Single and paired changes in a minibinder against the tRNA-binding domain of methionine–tRNA ligase

The target is the tRNA-binding domain of methionine–tRNA ligase from Protochlamydia amoebophila. The site spans strands and loops where lysines lie beside exposed nonpolar side chains. The binder, an 82-residue helical protein, meets it mainly through helices 2 and 3.

Target sequence: DFRKLDLRVGKIIQANPVPKSKKLFQLLVDIGIEKRIVVAGVAEFYKVEDLIGKNVVVVANLKPANLMGVTSQGMLLAAKGEGNLKLISIEDVAPGSLVS

Starting binder sequence: MTEKEKVILLIRESLDLIENDAPGAEEKVQKRHDEIFAIVDGSDEKDLEAVFFKLIKVGHIDVAKNKQEYLDGLREILSALQ

A model of the two together, with the target as the first chain:
Amino acid sequence: DFRKLDLRVGKIIQANPVPKSKKLFQLLVDIGIEKRIVVAGVAEFYKVEDLIGKNVVVVANLKPANLMGVTSQGMLLAAKGEGNLKLISIEDVAPGSLVS
Amino acid sequence: MTEKEKVILLIRESLDLIENDAPGAEEKVQKRHDEIFAIVDGSDEKDLEAVFFKLIKVGHIDVAKNKQEYLDGLREILSALQ
């Protein structure tokens, strides 16, 4: 049910590999009213420098998940194809803006 | 036991724990999710890579409030592996 999702613009301000993981980044994401730790499975598709400053779409109303020892406070939206992944990204929109 | 067979076993055990409302199920399921993630993260097998994001999504489901959604999510992963 789409109406139950709280989708917000978030700006990635830090990105680090998750220890012991080949596929996960731990991201610090500014969603306007706060900064959140989001764990995302994008390390095979993006370098840290490609992520910093990127505006992404965050699912902001999820129960936190423990993923390989890191608590994640949301998820990022991505489009996935055969062997490829692209984060859904937006320009010229303030962190925290509602997506609908 | 192959990595895929181990993941399938861990998912089935998690389903059983939740379906039967086992004592300590939340903690027991988290341990199994940790093990599944370690296997999937370390694997180059296409079947396991294909379910990776589904596993992340399931990890965010509040089992106490959304039990059926959680069970459905795990069953979807099983279907993708079989």
């Amino acid at each position: 049910d789409f109406r139950k999702l709280d989708l917000r613009v978030g700006k990635i301000i830090q990105a680090n590999p998750v220890p012991k993981s080949k596929k996960l980044f731990q991201l610090l994401v500014d969603i306007g009213i706060e900064k959140r730790i989001v764990v995302a499975g994008v390390a095979e598709f993006y370098k840290v420098e490609d992520l910093i400053g990127k505006n992404v779409v965050v699912v902001a109303n999820l129960k936190p998940a423990n993923l390989m020892g890191v608590t994640s406070q949301g998820m990022l939206l991505a489009a996935k194809g055969e062997g490829n992944l692209k984060l859904i990204s937006i320009e010229d929109v303030a962190p925290g803006s509602l997506v609908s | 036991m192959t990595e895929k067979e181990k993941v399938i076993l861990l998912i089935r055990e998690s389903l059983d724990l939740i379906e039967n409302d086992a004592p300590g199920a939340e903690e027991k399921v988290q341990k199994r999710h940790d093990e599944i993630f370690a296997i999937v993260d370390g694997s180059d097998e296409k079947d396991l890579e294909a379910v990776f994001f589904k596993l992340i999504k399931v990890g965010h489901i509040d089992v106490a409030k959304n039990k059926q959604e959680y069970l459905d999510g795990l069953r979807e992963i099983l279907s993708a592996l079989q």

All structures and binding changes here are computed predictions, not measurements. Each mutant is built on and compared with the reference, the best design so far, which is initially the starting binder. Changed residues always belong to the binder, and the residues they contact belong to the target.

Mutant 1. Aspartate 41 changes to serine and phenylalanine 53 to aspartate. Asp41, in helix 2, hydrogen-bonds to target Ser21 and the backbone of Lys22 and Lys23; Phe53, in helix 3, rests against target Gly41, Lys80 and Leu85. The substitutions reduce predicted affinity. Both new residues only graze the target, so the lost hydrogen bonds, the lost packing or both may be responsible.

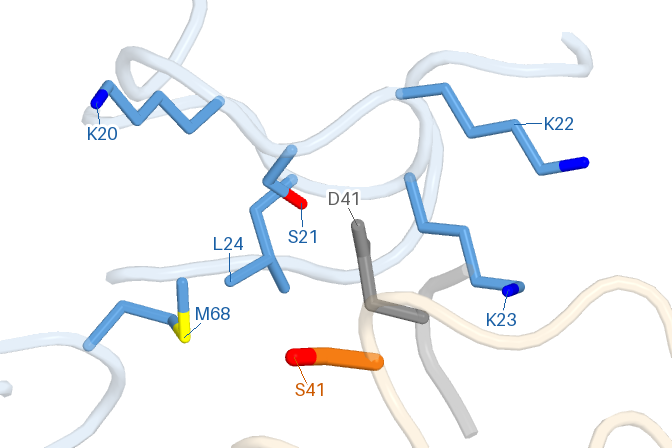
Aspartate 41 to serine near target Ser21, Lys22 and Lys23, with the old side chain gray, the new one orange and target residues blue. In every panel, a dashed line is a polar contact in that particular model; only those that persist from model to model count as bonds in the text.

Mutant 2. Phenylalanine 37 changes to histidine and glutamate 49 to lysine. Phe37, in helix 2, lies against target Leu67 and Met68; Glu49, in helix 3, brushes Lys23. The pair is predicted to be affinity-neutral and is not kept. His37 retains only Met68, and Lys49 remains marginal, suggesting that the charge at 49 contributes little here.

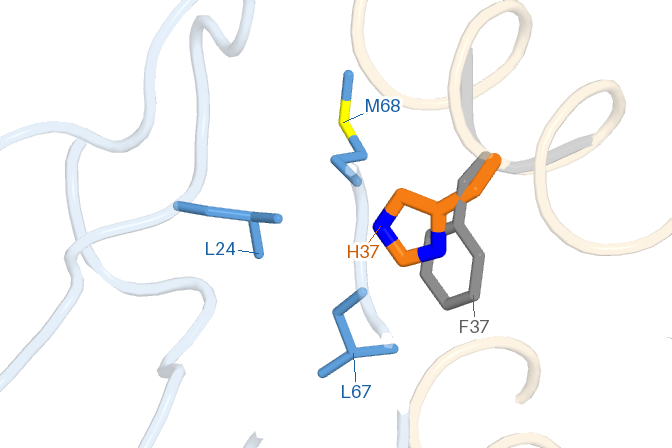
Phenylalanine 37 to histidine, with target Leu24, Leu67 and Met68.

Mutant 3. Serine 43 changes to tryptophan and histidine 60 to glutamine. The loop residue Ser43 bonds through its backbone to target Lys23. His60, in helix 3, nestles among target Leu62, Ala65, Ser72, Gly74 and Met75 and hydrogen-bonds to the Lys63 backbone. Predicted binding weakens relative to the reference. Trp43 keeps the backbone bond, but Gln60 retains only Ala65, making the vacated histidine pocket the likelier cause.

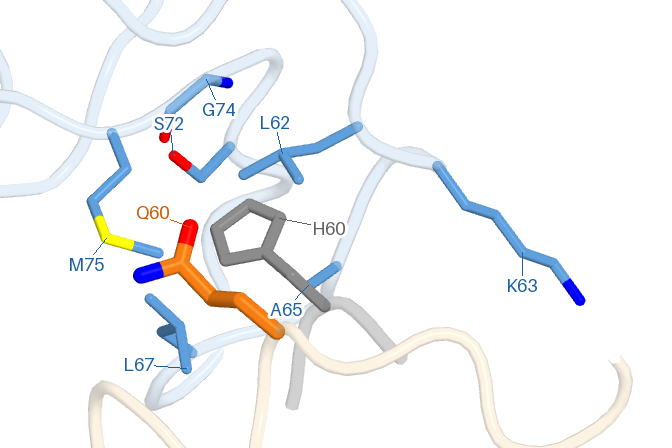
Histidine 60 to glutamine, with target Leu62, Lys63, Ala65, Ser72 and Met75.

Mutant 4. Glutamate 49 changes to serine and phenylalanine 52 to leucine. Glu49 scarcely reaches target Lys23, while Phe52, in helix 3, contacts Lys23 and Leu24. Together they push predicted binding upward, and this mutant becomes the reference. Ser49 hydrogen-bonds to Lys23, Leu52 adds target Gly41, and binder Ile56 now reaches Met75. Smaller side chains may let the helix seat better, although neither change can be credited separately.

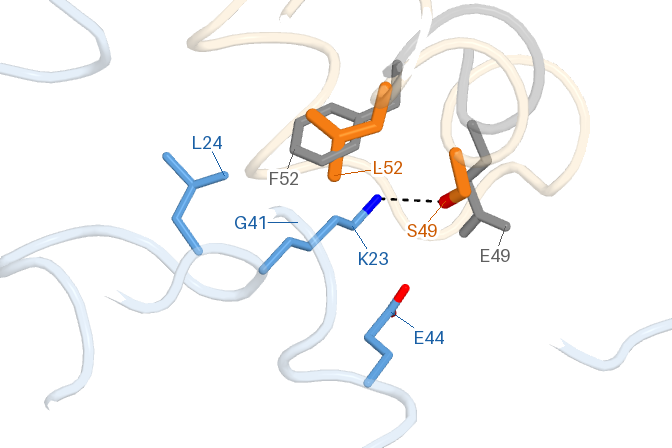
Phenylalanine 52 to leucine and glutamate 49 to serine, with target Lys23, Leu24, Gly41 and Glu44.

Mutant 5. Phenylalanine 37 changes to tyrosine. Phe37 now covers target Leu24, Leu67 and Met68. With tyrosine present, the binder's hold is expected to tighten, and the change is carried forward. Tyr37 itself contacts only Leu67, but binder Asp44 gains a salt bridge to target Lys22, and binder His60 a backbone-to-backbone bond with Lys63. The benefit may therefore come from a shift across the interface.

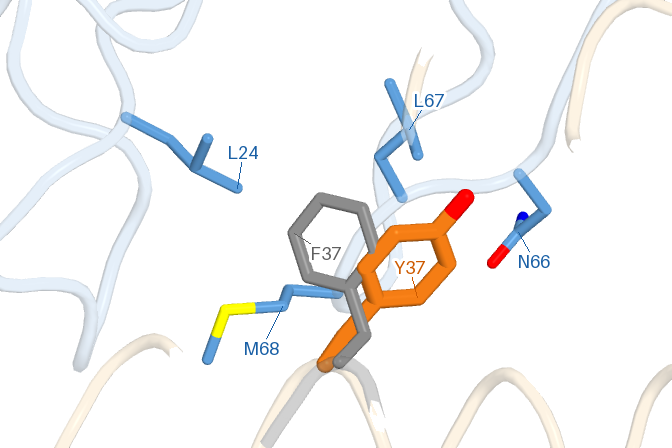
Phenylalanine 37 to tyrosine, with target Leu24, Asn66, Leu67 and Met68.

Mutant 6. Alanine 50 changes to aspartate and isoleucine 56 to leucine, both in helix 3. The Ala50 backbone hydrogen-bonds to target Lys80, and Ile56 contacts Leu67 and Met75. The substitutions reduce modelled affinity. Asp50 forms a salt bridge with Lys80, and Leu56 trades Met75 for Leu24. The new ion pair apparently fails to offset the loss of binder Asp44's salt bridge and of some hydrogen bonding by binder His60.

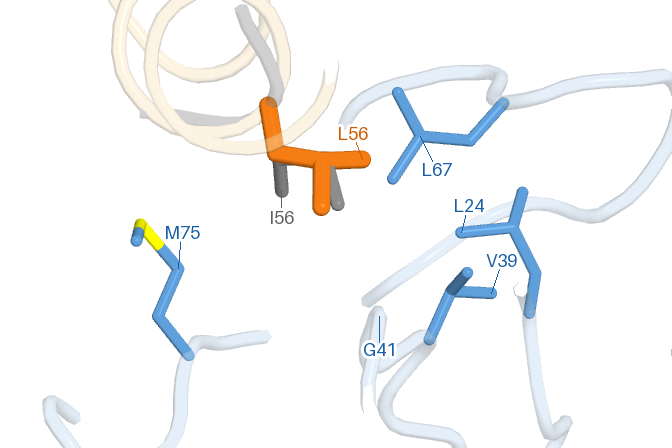
Isoleucine 56 to leucine, with target Leu24, Leu67 and Met75.

Mutant 7. Valine 58 changes to isoleucine and histidine 60 to tyrosine. Val58, in helix 3, has no stable contact; His60 fills its pocket and hydrogen-bonds to target Lys63 and Ser72. The pair is predicted to be strongly affinity-reducing. Ile58 makes no lasting contact either. Tyr60 keeps most of the packing and bonds to Ser72 and Gly74, but loses Lys63 and Pro64. The larger ring probably cannot reproduce histidine's hydrogen-bond geometry.

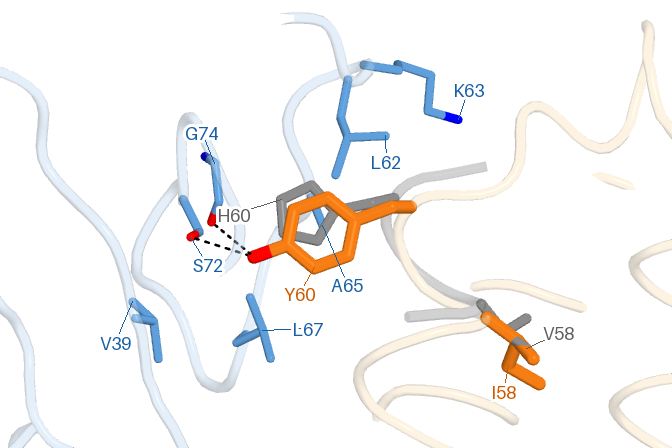
Histidine 60 to tyrosine and valine 58 to isoleucine, with target Leu62, Lys63, Ser72 and Gly74.

Mutant 8. Lysine 57 and histidine 60 both change to valine. Lys57, in helix 3, leans on target Met75, which also lines the His60 pocket. Computed binding falls far below that of the reference. Val57 preserves the Met75 contact, whereas Val60 touches only Ala65. Valine is short and has no polar side-chain atoms, so position 60 plausibly accounts for the loss.

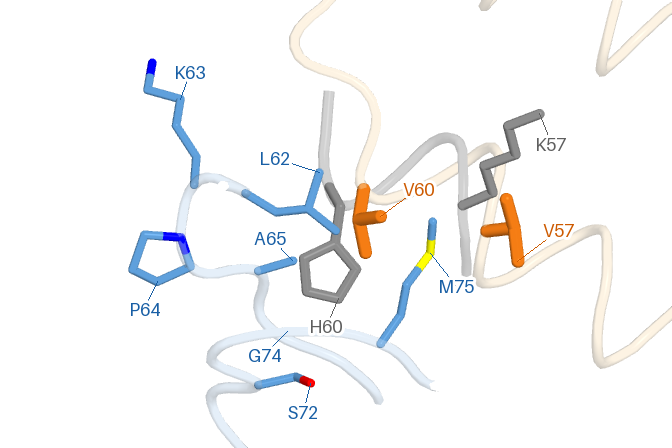
Histidine 60 and lysine 57 to valine, with target Lys63, Ala65, Ser72 and Met75.

Mutant 9. Aspartate 41 changes to glutamate. Asp41 hydrogen-bonds to target Ser21 and the backbone of Lys22 and Lys23, and also lies against Met68. The change pushes predicted binding sharply downward. Glu41 has the same charge and hydrogen-bond partners, with packing shifted from Lys22 to Lys23, so the contacts do not explain the drop. The extra methylene may strain the fit against this loop.

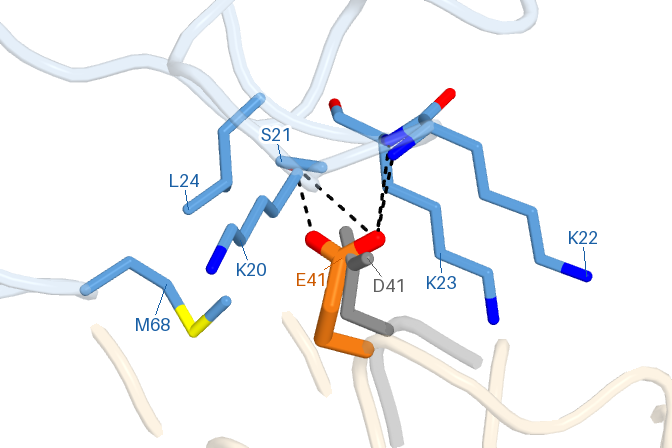
Aspartate 41 to glutamate, with target Ser21, Lys22, Lys23 and Met68.

Mutant 10. Serine 49 changes to leucine and glycine 59 to phenylalanine. Ser49 hydrogen-bonds to target Lys23; Gly59, in helix 3, skims Pro64 and Ala65. With both changes present, the hold is expected to loosen greatly. Leu49 offers Lys23 only nonpolar contact, Phe59 makes little contact, and binder Val40 and Leu52 lose their interactions with Lys23. Either added bulk or the missing hydroxyl could disturb the grip on this lysine.

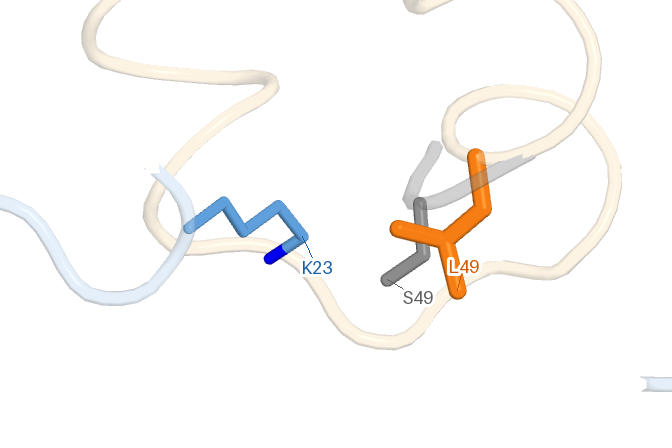
Serine 49 to leucine, with target Lys23.

Mutant 11. Isoleucine 56 changes to leucine and aspartate 62 to glycine. Ile56 contacts target Leu67 and Met75, and Asp62, in a binder loop, lies against Lys63. The substitutions greatly reduce predicted affinity. Leu56 again swaps Met75 for Leu24, Gly62 leaves Lys63, and binder His60 loses its backbone-to-backbone bond with that lysine. A flexible glycine may unsettle the segment around His60, besides removing an acid near a positive charge.

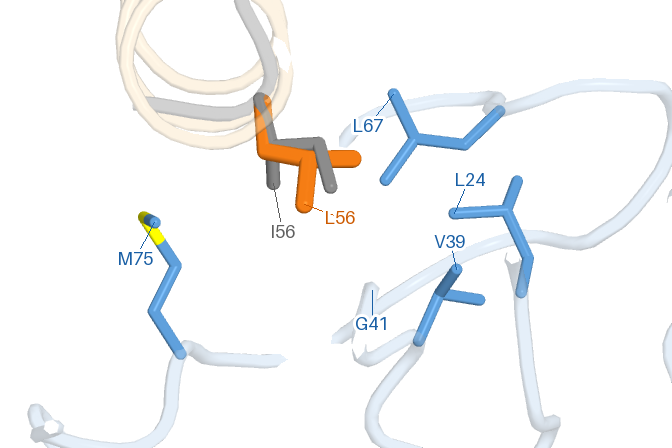
Isoleucine 56 to leucine, with target Leu24, Val39, Leu67 and Met75.

Mutant 12. Aspartate 41 changes to tryptophan. Asp41 holds the target loop from Ser21 to Lys23 through hydrogen bonds. The change is predicted to be strongly affinity-reducing. Trp41 spreads over Ser21, Leu24, Leu67 and Met68 but makes none of those bonds. Nonpolar contact seems a poor substitute for a compact carboxylate facing backbone amides.

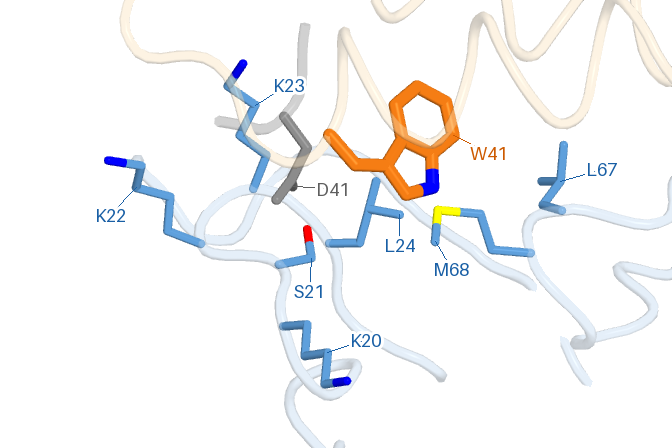
Aspartate 41 to tryptophan, with target Ser21, Lys23, Leu24, Leu67 and Met68.

Mutant 13. Isoleucine 56 changes to leucine, this time alone. Ile56 sits against target Leu67 and Met75. Predicted binding is essentially unchanged, and the reference stays. Leu56 contacts Leu24 and Leu67, apparently an even exchange on this nonpolar surface. The result points to Asp50 and Gly62 as the likelier liabilities in mutants 6 and 11, respectively.

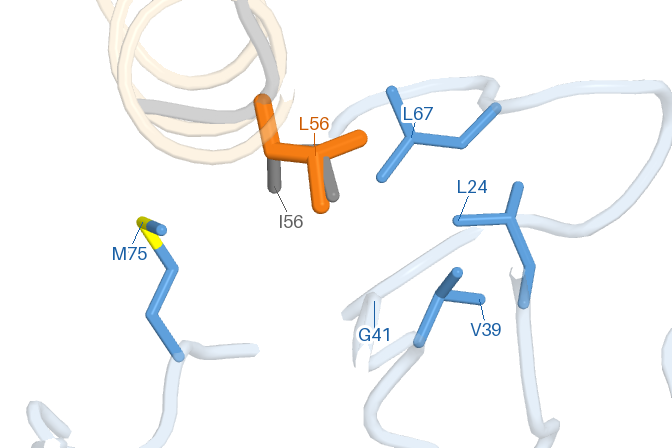
Isoleucine 56 to leucine, with target Leu24, Gly41, Leu67 and Met75.

Mutant 14. Arginine 12 changes to lysine and tyrosine 37 to phenylalanine. Arg12, in helix 1, has no lasting target contact; Tyr37 touches Leu67. The pair pushes computed binding downward. Lys12 stays off the interface, and Phe37 regains Leu24 and Met68, but binder His60 loses its Ser72 bond and its backbone-to-backbone bond with Lys63. This largely mirrors mutant 5, implicating position 37.

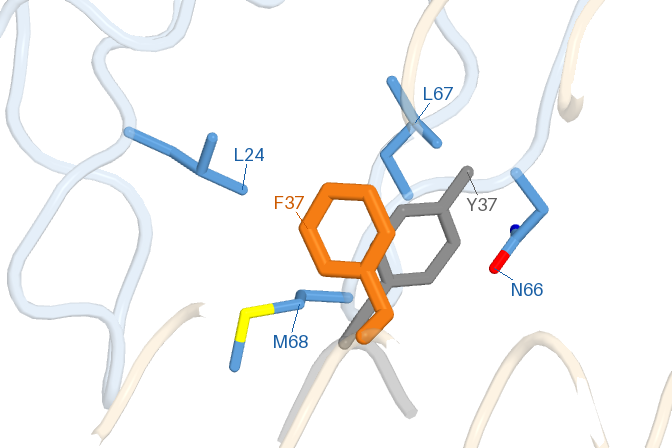
Tyrosine 37 to phenylalanine, with target Leu24, Leu67 and Met68.

Mutant 15. Glutamine 30 changes to alanine and aspartate 41 to glutamate. Gln30, in helix 2, grazes target Asn66; Asp41 bonds to the Ser21–Lys23 loop. With these changes, the hold is expected to loosen greatly. Ala30 loses contact, Glu41 keeps the loop bonds but leaves Met68, and binder His60 loses Pro64 and Ser72. Given mutant 9, glutamate alone could account for the result.

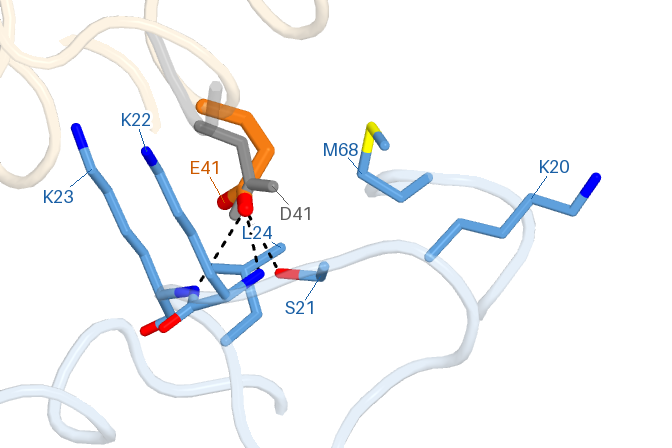
Aspartate 41 to glutamate, with target Ser21, Lys22, Lys23 and Leu24.

Mutant 16. Tyrosine 37 changes to methionine and lysine 57 to alanine. Tyr37 contacts target Leu67, and Lys57 contacts Met75. The substitutions enhance predicted affinity, and this mutant becomes the reference. Met37 reaches Leu24, Leu67 and Met68, Ala57 keeps Met75, and binder Gly42 gains a backbone bond to Lys22. Methionine may adapt to the patch better than a rigid ring, and removing a positive charge may suit this lysine-rich site; the effects are not separated.

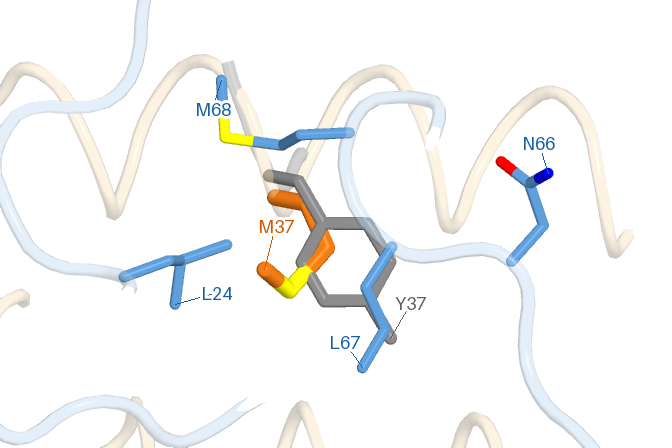
Tyrosine 37 to methionine, with target Leu24, Leu67 and Met68.

Mutant 17. Methionine 37 changes to phenylalanine and phenylalanine 53 to serine. Met37 covers target Leu24, Leu67 and Met68, and Phe53 now rests on Ala78. The pair is predicted to be affinity-reducing. Phe37 keeps the same partners, while Ser53 gives up Ala78 for a hydrogen bond to Lys80, and binder Ala50 loses its bond to that lysine. Both changes are suspect, since phenylalanine at 37 and a small polar residue at 53 have each accompanied earlier losses.

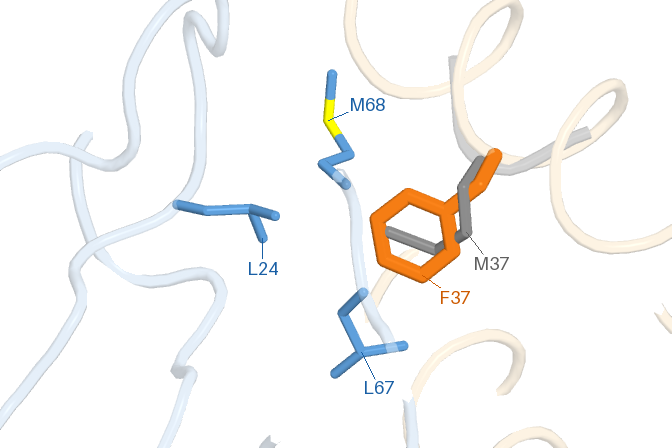
Methionine 37 to phenylalanine, with target Leu24, Leu67 and Met68.

Mutant 18. Phenylalanine 53 changes to tryptophan and isoleucine 61 to valine. Phe53 contacts target Ala78; Ile61, in a loop, brushes Lys63. Modelled binding is about level with the reference, which is retained. Trp53 hydrogen-bonds to the target Gly41 backbone and extends to Val42, Lys80 and Leu85, while Val61 remains peripheral. A larger ring seems to fit, though its extra contacts bring no evident gain.

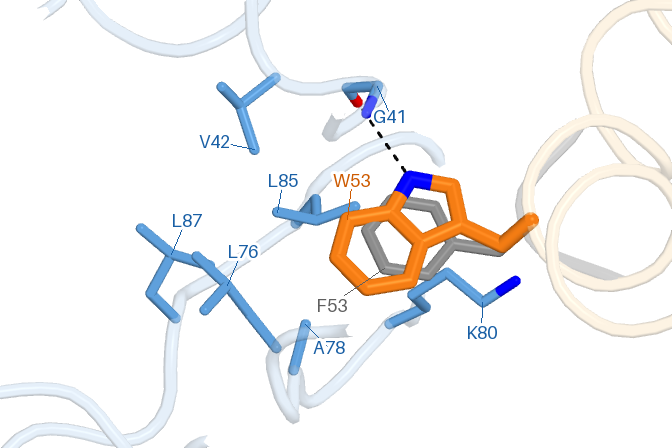
Phenylalanine 53 to tryptophan, with target Gly41, Val42, Ala78, Lys80 and Leu85.

The best design overall is mutant 16, which carries Met37, Ser49, Leu52 and Ala57. Its interface is confidently modelled, and it is predicted to bind far better than the starting binder.

Final binder sequence: MTEKEKVILLIRESLDLIENDAPGAEEKVQKRHDEIMAIVDGSDEKDLSAVLFKLIAVGHIDVAKNKQEYLDGLREILSALQ

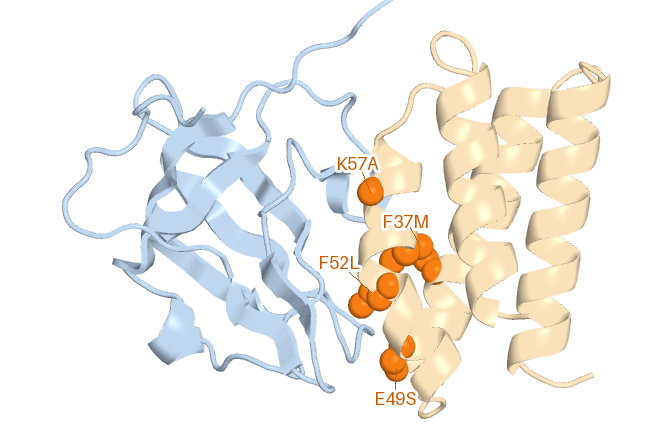
The final complex, with the target pale blue, the binder pale orange and side chains that differ from the start as orange spheres.

The predictions favor two polar anchors on the binder. Asp41 engages the target's Ser21–Lys23 loop, supported by backbone bonds from binder residues 40, 42 and 43 and a salt bridge from Asp44. His60 combines packing with hydrogen bonds to target Lys63 and Ser72, with binder Asp62 alongside. Every mutant that replaces either anchor fares worse, including the conservative change to glutamate at 41.

Between the anchors, the target's nonpolar surface of Leu24, Leu67, Met68 and Met75 is best matched by methionine at binder position 37, leucine at 52, isoleucine or leucine at 56 and alanine at 57. Serine at 49 suits target Lys23, and an aromatic ring at 53 suits the surface around Ala78. The preferences at 37, 49, 52, 53 and 57 rest wholly or partly on paired changes. With the same caveat, the predictions argue against small polar residues at 53, aspartate at 50, glycine at 62, and leucine at 49 combined with phenylalanine at 59. An added salt bridge or wider packing does not by itself improve predicted binding, particularly when an anchor is disturbed.